# Design review: a minibinder against Streptomyces carboxymuconolactone decarboxylase

The target was carboxymuconolactone decarboxylase from Streptomyces.

Target sequence: MSTQSDAATTRYERGIELLEKAYGVDATAQTVSYLDTISPDYTRYLVEAGFADIYGREAIDQRGREVINVIALTALGGLEGQLERHLEAALALGTSPLEIVETLIHLTLIIGHPKANAALAVAKSVFDRLGVDPVPQAS

Starting binder: SEEMRRILRKAAREAIEKGDFQAANASAHALLAINSAEGVVNEKDQEVINEVLKAMKENGEPFLLF

Predicted structure:
Amino acid sequence: MSTQSDAATTRYERGIELLEKAYGVDATAQTVSYLDTISPDYTRYLVEAGFADIYGREAIDQRGREVINVIALTALGGLEGQLERHLEAALALGTSPLEIVETLIHLTLIIGHPKANAALAVAKSVFDRLGVDPVPQAS
Amino acid sequence: SEEMRRILRKAAREAIEKGDFQAANASAHALLAINSAEGVVNEKDQEVINEVLKAMKENGEPFLLF
């Protein structure tokens, strides 16, 4: 049987198309291939729900999504690799190092100092690795 | 910005040299985020992204988009 005809396949194919358009065929394939070694059902869920459905929504732009991710990962704690990736994405999309630091300082009000301090340490590691400075320079 | 792209390309290559694949993934992911947001593919960025993908695959490290 060489034809495709069901709605689940259509959502998956749409999710793959959006991933490939956004990130290219090779990065998409490498991520999907890895996840498939763990659970093809989970891969299908992430591709369909995560990318085709949620990341396809337009009210929040990609920079805003990355700042939300930084805030949520900080509050969860213990997800340093994911926090690092999303900190770098937020910087890449135009969030300044100072804005990141001020966001994390503000979070002490809601989540307390220990989790905010842990996130600040991850941010410092990212700033150091990238050679960017959160402290404004005098002109 | 072009300066941020240059920083991320340098960071990704240094991470590969050090075997720091979490950092390599993060910098390649950030370059991909710029390409996605701008709707175009930067050739210099794509070269570095492909270097990261190759190095991670060769070392059994998963590349993560999220």

All structures and changes in binding described here are computational predictions, and none was measured in an experiment.

## 1. M4Y and I7E

The first mutant carried M4Y and I7E in the binder's first helix, where M4 had rested against target L91 and I7 against target L130. The pair was predicted to weaken binding, so the starting design remained the current lead.

Y4 reached target L91, A92 and L130, and binder H29 gained a hydrogen bond to the backbone of target R85, but E7 only grazed L130. Placing a carboxylate beside that leucine may have cost more than the tyrosine added, although neither mutation was tested alone.

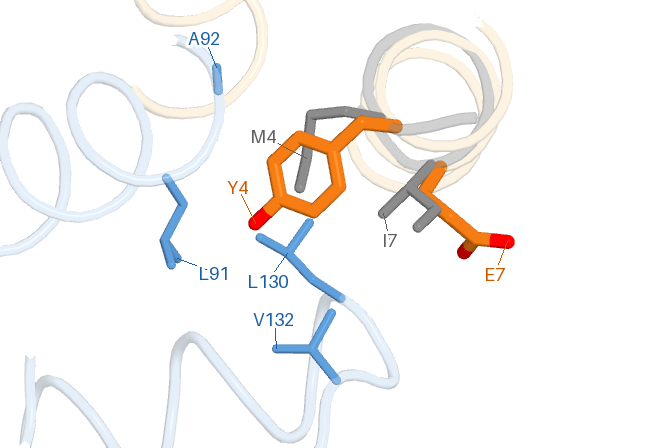
M4Y and I7E, with old side chains in gray, new ones in orange, and target L91, A92, L130 and V132 in blue. These views use one predicted model apiece and draw its polar contacts as dashes; some don't hold up in repeat predictions, and the text doesn't count them.

## 2. S27K and L53H

S27K replaced a serine in the binder's second helix that hydrogen-bonded to target E88 and R129. L53H replaced a third-helix leucine that lay against target D26, A27 and Q30. The result was a large predicted loss.

The mutant could not be placed reliably on the target, so its contacts were unknown. Lysine might seem a good partner for target E88, but it was probably too long for the serine's site and would have brought positive charge near R129. The histidine may also have contributed.

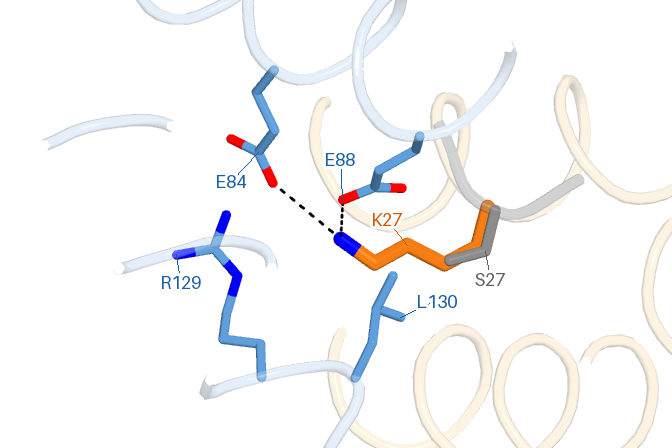
S27K with target E84, E88, R129 and L130.

## 3. A23M and A30R

Two alanines in the second helix were enlarged by A23M and A30R. Binder A23 had touched target R129, and A30 had sat against target E88. Together the mutations were predicted to diminish binding sharply.

No dependable binding geometry emerged. An alanine facing the target often marks a spot where two helices approach closely, and arginine at position 30 probably lacked room, whatever its attraction to target E88.

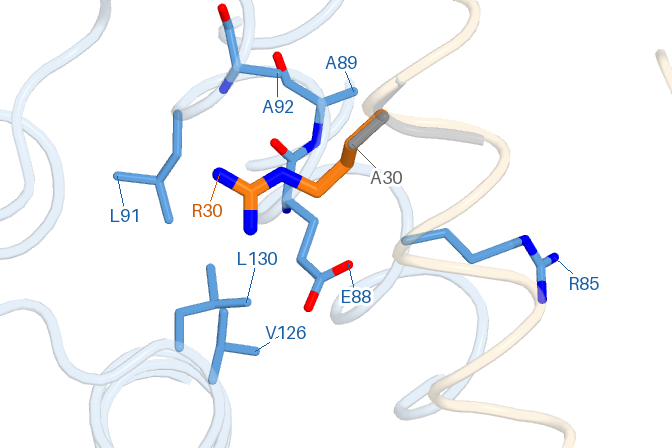
A30R, with the mutant laid onto the earlier design's pose, near target R85, E88, A89, L91 and A92.

## 4. A30E

A30E changed only the binder alanine that faced target E88. This mutation was predicted to weaken binding greatly.

The binder's position on the target was again uncertain, but this time the loss could be assigned to one site. Glutamate added bulk and brought a negative charge toward the target's own glutamate, so crowding and repulsion were both plausible causes.

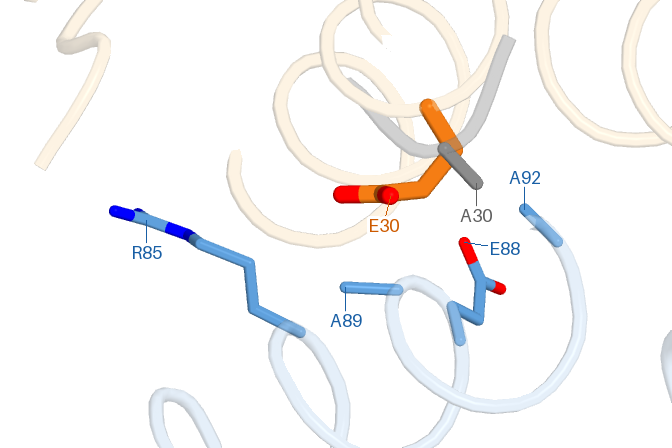
A30E beside target R85, E88, A89 and A92.

## 5. Q22H and A30Y

This mutant combined Q22H, at a second-helix glutamine that touched target G81, with A30Y, at the alanine against target E88. A large predicted loss followed, and the starting design stayed the current lead.

The modelled complex was too uncertain to yield contacts. Positive, negative and now neutral side chains at position 30 had all accompanied large losses, which suggested size as the shared problem. The effect of Q22H could not be separated.

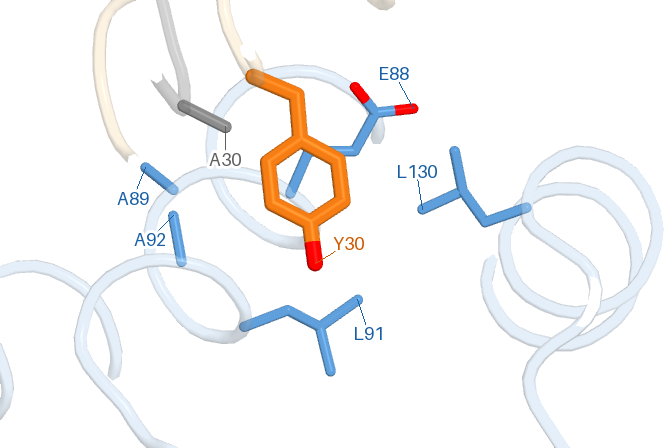
A30Y among target E88, A89, L91, A92 and L130.

## 6. M4K and L64A

M4K altered the first-helix methionine next to target L91, while L64A shortened a leucine in the binder's C-terminal loop that contacted target Y34 and R85. The combination was predicted to diminish binding.

K4 lay against target A92 instead of L91, and A64 kept only target R85. Binder L8 also lost target L130, and binder F63 lost target Q30. Thinner hydrophobic contact at both ends of the binder was the likely cause.

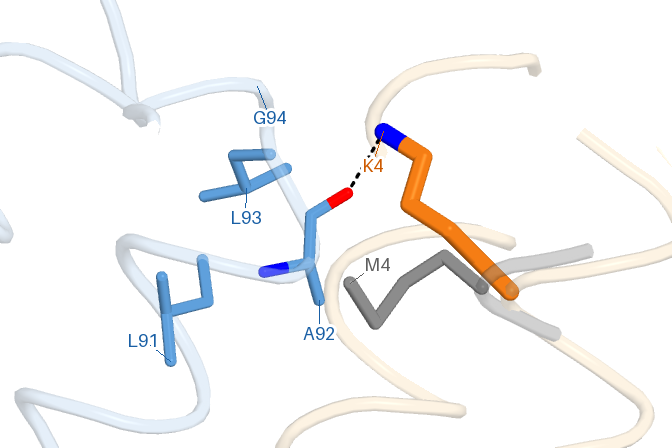
M4K near target L91, A92, L93 and G94.

## 7. A23Q and F63E

A23Q lengthened the binder alanine beside target R129. F63E replaced a loop phenylalanine that leaned on target A27 and Q30 and made a backbone hydrogen bond to T31. Binding was predicted to weaken.

Q23 still touched target R129, but E63 made only glancing contact with target Q30, T31 and Y34. Binder L64 traded target R85 for L35, and binder L53 lost its backbone hydrogen bond to target Q30. Exchanging the ring for a charge probably unsettled the loop, though A23Q may have shared the cost.

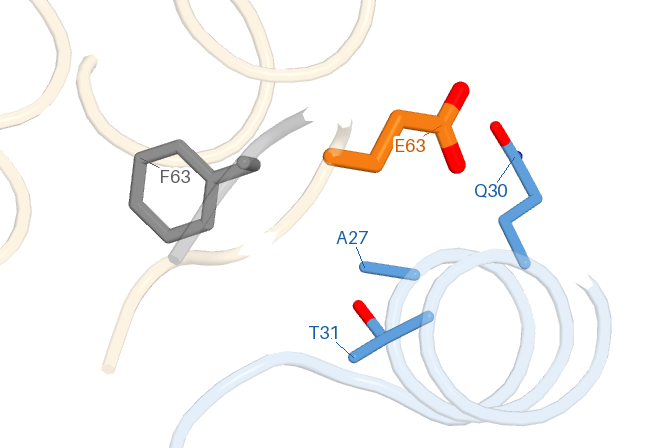
F63E with target A27, Q30 and T31.

## 8. N35Q and F66S

N35Q extended a second-helix asparagine that had no consistent contact with the target. F66S replaced the binder's last residue, which touched target L46 and made a backbone hydrogen bond to R85. The pair was predicted to boost binding, and this mutant became the current lead.

Q35 just reached target A22, Y23 and G24, and binder L8 gained contact with target A92. S66 gave up target L46 but kept the bond to R85, suggesting that the terminal ring was dispensable. These modest changes did not clearly explain the gain or show which mutation supplied it.

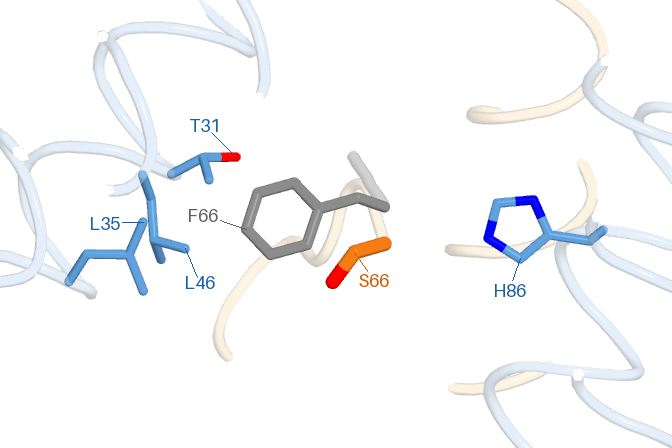
F66S with target T31, L35, L46 and H86.

## 9. L65Q

L65Q put a polar amide in place of the loop leucine that nestled against target Y23 and T31. Compared with the current lead, it gave a predicted loss.

Q65 made a backbone hydrogen bond to target R85 but kept none of the leucine's contacts. Its binder neighbors also shifted: S66 lost its own bond to R85, L64 left that residue, and F63 left target Q30. A nonpolar side chain at position 65 appeared to help hold the loop in register.

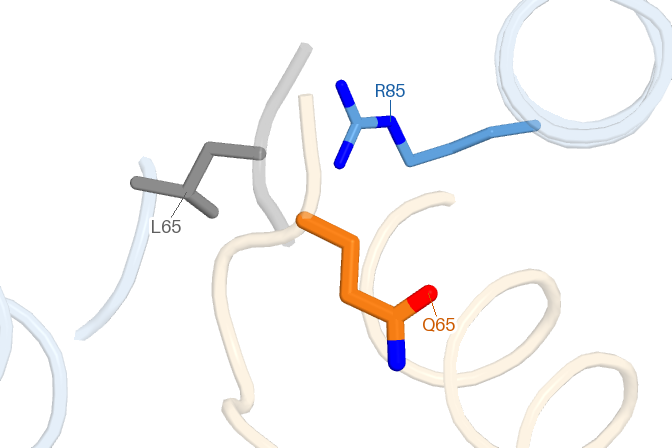
L65Q and target R85, with the old binder laid onto the new pose.

## 10. M4R and L8P

M4R and L8P both fell in the first helix, where M4 contacted target L91 and L8 contacted target A92 and L130. They were predicted to diminish binding.

R4 hydrogen-bonded to the backbone of target A92 and touched L93, while P8 merely brushed target E88. Binder A26 lost its contact with E88. The new bond probably could not repay the lost nonpolar contacts, and proline, which lacks a backbone amide hydrogen, may have disturbed the helix.

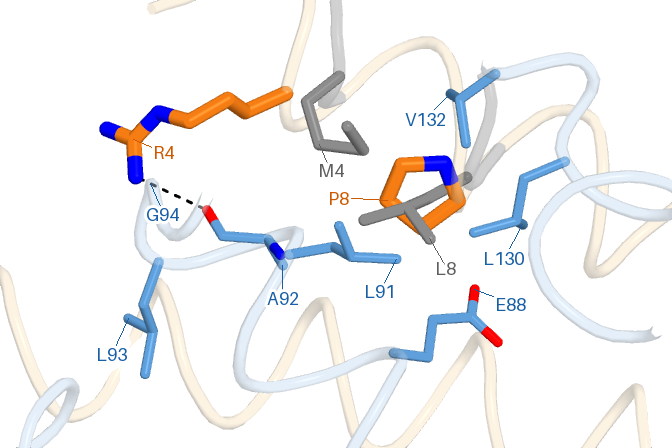
M4R and L8P near target E88, L91, A92, L93 and L130.

## 11. F63V

F63V placed a smaller, branched hydrophobe at the loop position whose ring had covered target A27 and Q30. The mutation was predicted to weaken binding.

V63 preserved the backbone hydrogen bond to target T31 but reached neither A27 nor Q30, and binder A26 lost target E84. Taken with F63E, this suggested that position 63 needed the reach or flat face of phenylalanine as well as its nonpolar character.

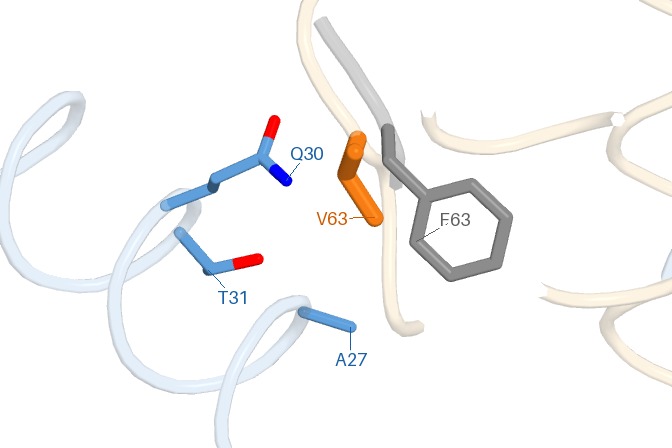
F63V beside target A27, Q30 and T31.

## 12. A11F and P62W

A11F enlarged a first-helix alanine at the fringe of target R129 and L130, and P62W replaced the loop proline resting on target Y34. The predicted loss was large.

With no trustworthy placement of the binder, there were no contacts to explain it. The phenylalanine may have crowded the target, or the tryptophan may have removed a loop shape that the rigid proline maintained.

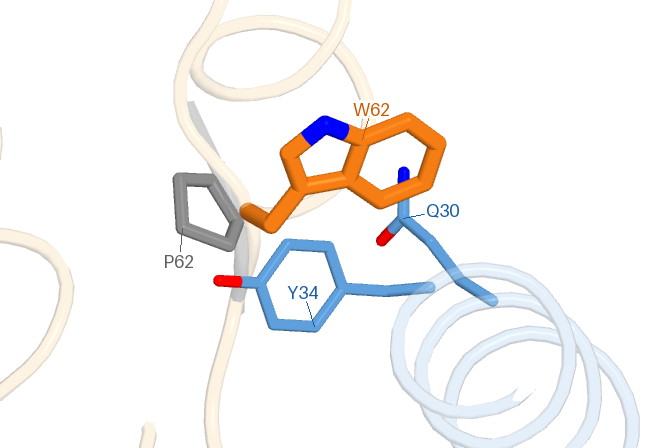
P62W with target Q30 and Y34.

## 13. S27L and L64R

S27L removed the binder hydroxyl that hydrogen-bonded to target E88 and R129. L64R put a positive charge at the loop position touching target Y34 and R85. This mutant was predicted to weaken binding severely.

Its bound arrangement could not be determined. Both replacements of S27 had been bulkier than serine and had accompanied large losses, consistent with a tight polar site, though neither was tested alone. R64 could also have been repelled by target R85.

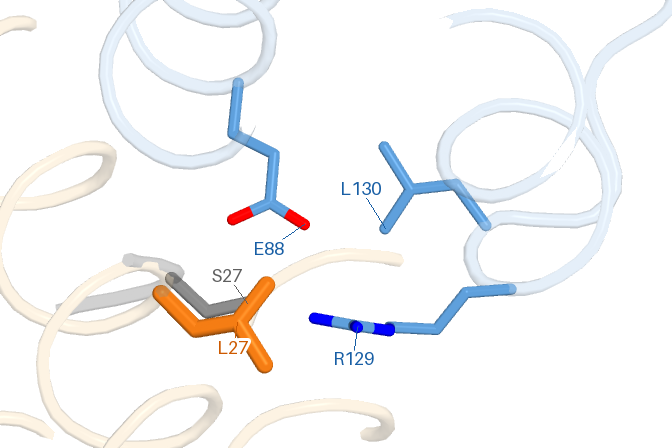
S27L near target E88, R129 and L130.

## 14. A26P and L32I

In the second helix, A26P changed an alanine lying against target E84, R85 and E88, and L32I changed a leucine against target Y23. The outcome was a steep predicted loss.

P26 retained target R85 and E88, and I32 still met target Y23, so the contacts explained little of the effect. Strain from a proline inside the main binding helix was the likeliest reason, although the branching of isoleucine could have mattered too.

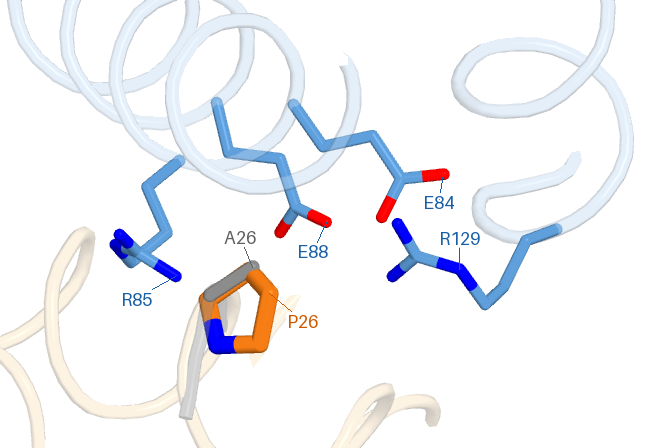
A26P with target E84, R85, E88 and R129.

## 15. L32G

L32G removed the side chain of the second-helix leucine that contacted target Y23. It was predicted to strengthen binding and joined N35Q and F66S in the current lead.

G32 hardly reached target A22 and Y23, but other binder residues gained contacts there. H29 met Y23, Q35 settled against A22, and Q46 hydrogen-bonded to the backbone of Y23. In the loop, F63 lost target Q30 and L64 lost target Y34. Glycine usually destabilizes a helix, so the gain suggested that the leucine had obstructed a closer fit around the target tyrosine.

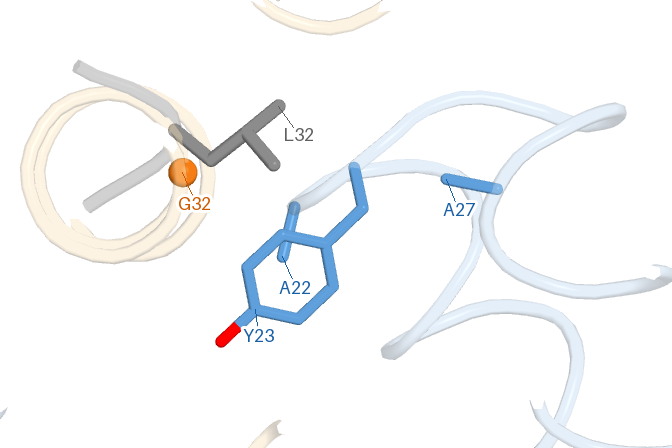
L32G beside target A22, Y23 and A27.

## 16. Q35K

Q35K replaced the binder glutamine that now lay against target A22 and hydrogen-bonded to its backbone. The change was predicted to diminish binding.

K35 still touched target A22 but bonded to the backbone of K21 instead. Binder A33 lost target A89, while binder L65 gained target L19. The neutral amide may have suited this site better than a positive charge close to a target lysine.

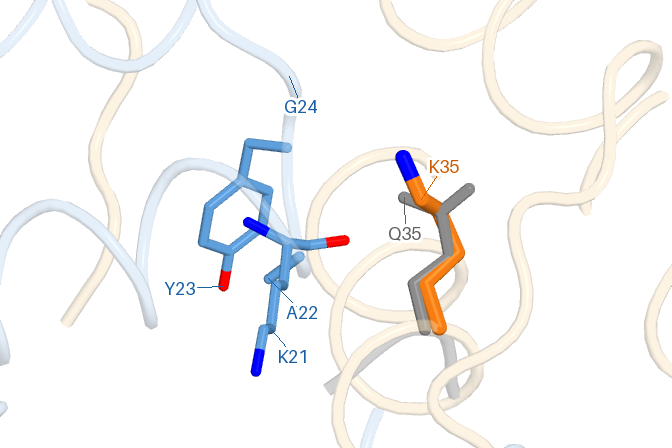
Q35K with target K21, A22, Y23 and G24.

## 17. N25D and H29I

N25D altered a second-helix asparagine that only skimmed target R85. H29I replaced a histidine that contacted target Y23 and R85 and hydrogen-bonded to the backbone of R85. Together they produced a predicted loss.

D25 formed a salt bridge with target R85, and I29 touched both of the histidine's partners without the hydrogen bond. Among other shifts, binder F63 lost target Y23 and binder L64 regained target Y34. Isoleucine may have filled the site less well than a flat ring, and the salt bridge was not enough to make the pair favorable.

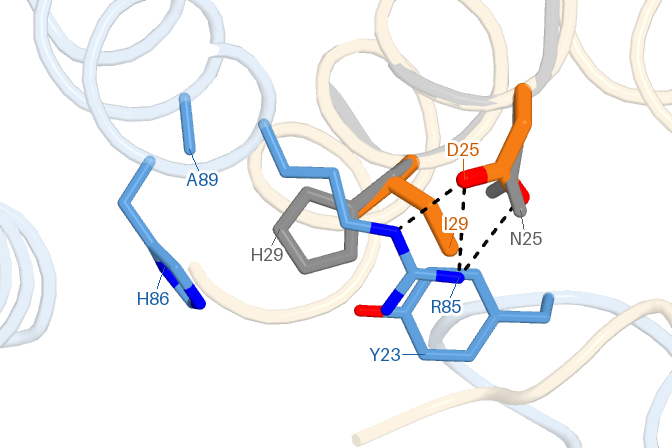
H29I and N25D among target Y23, R85, H86 and A89.

## 18. G32L and L53S

G32L restored leucine where binder glycine lay just within reach of target A22 and Y23. L53S shortened the third-helix leucine spanning target D26, A27 and Q30. Binding was predicted to weaken greatly.

L32 returned to target Y23, and binder H29 and F63 both lost contact with that tyrosine. S53 hydrogen-bonded to target Q30 but lacked the leucine's broader contact. The loss probably combined the reversal of L32G with the removal of nonpolar surface at position 53.

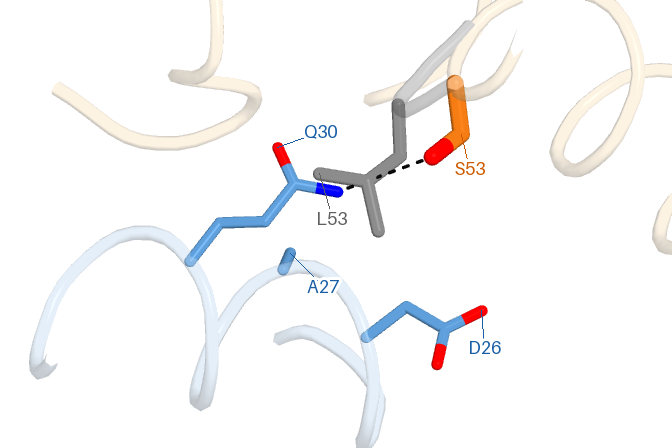
L53S with target D26, A27 and Q30.

## 19. H29F and L65M

H29F replaced the binder histidine that touched target Y23 and R85 and bonded to the backbone of R85. L65M replaced the loop leucine then contacting target Y23, T31 and F51. The pair gave a predicted gain, and both mutations entered the current lead.

F29 gave up the hydrogen bond but kept target Y23 and R85 and added H86 and A89. M65 held target Y23 and T31 and exchanged F51 for A27. The larger ring probably filled its site more fully, while methionine preserved the nonpolar character that glutamine had lacked. Neither mutation could be credited separately.

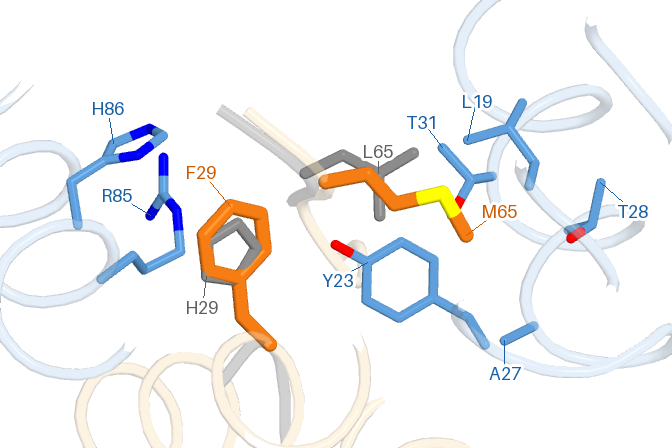
L65M and H29F with target L19, Y23, A27, T31, R85 and H86.

## The final design

Mutant 19 was the best design overall. It carried H29F, L32G, N35Q, L65M and F66S, with a large predicted gain over the starting binder and a confidently modelled interface.

Final binder: SEEMRRILRKAAREAIEKGDFQAANASAFALGAIQSAEGVVNEKDQEVINEVLKAMKENGEPFLMS

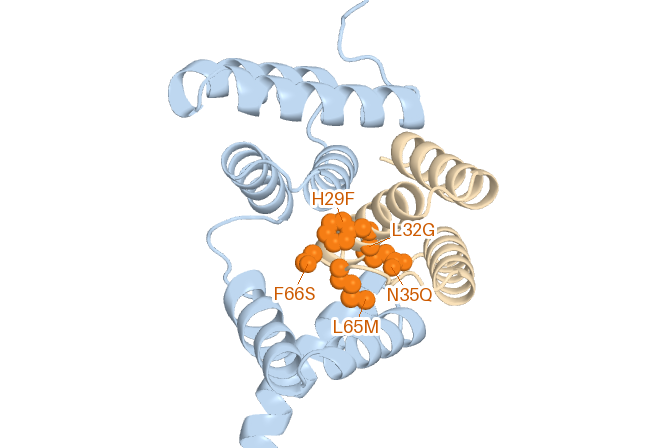
The whole final complex, with the target in pale blue, the binder in pale orange, and side chains that differ from the start as orange spheres.

## What this target wants from a binder

The predictions favored small residues where the binder's second helix ran along target E84, R85 and E88. These were alanine at positions 26 and 30, and serine at 27 to hydrogen-bond with target E88 and R129. Bulkier residues at 27 or 30 and proline at 26 all accompanied large predicted losses, although only A30E was isolated.

Around target A22 and Y23, the favored binder had an aromatic ring at 29, glycine at 32 and neutral glutamine at 35. Leaving room at 32 appeared more useful than a direct leucine contact. In the final model, binder F29, Q46, I49, F63 and M65 all engaged target Y23.

Elsewhere, the predictions favored nonpolar side chains. Binder M4, I7 and L8 covered the patch formed by target L91, A92 and L130, while binder L53 lay across target D26, A27 and Q30. The loop fared best with P62, phenylalanine at 63, leucine at 64 and methionine or leucine at 65, whereas serine sufficed for the backbone bond at 66. The models argued against shrinking these nonpolar residues, replacing them with charged or polar groups, or putting proline in the contacting helices, even when the mutant gained a hydrogen bond in return.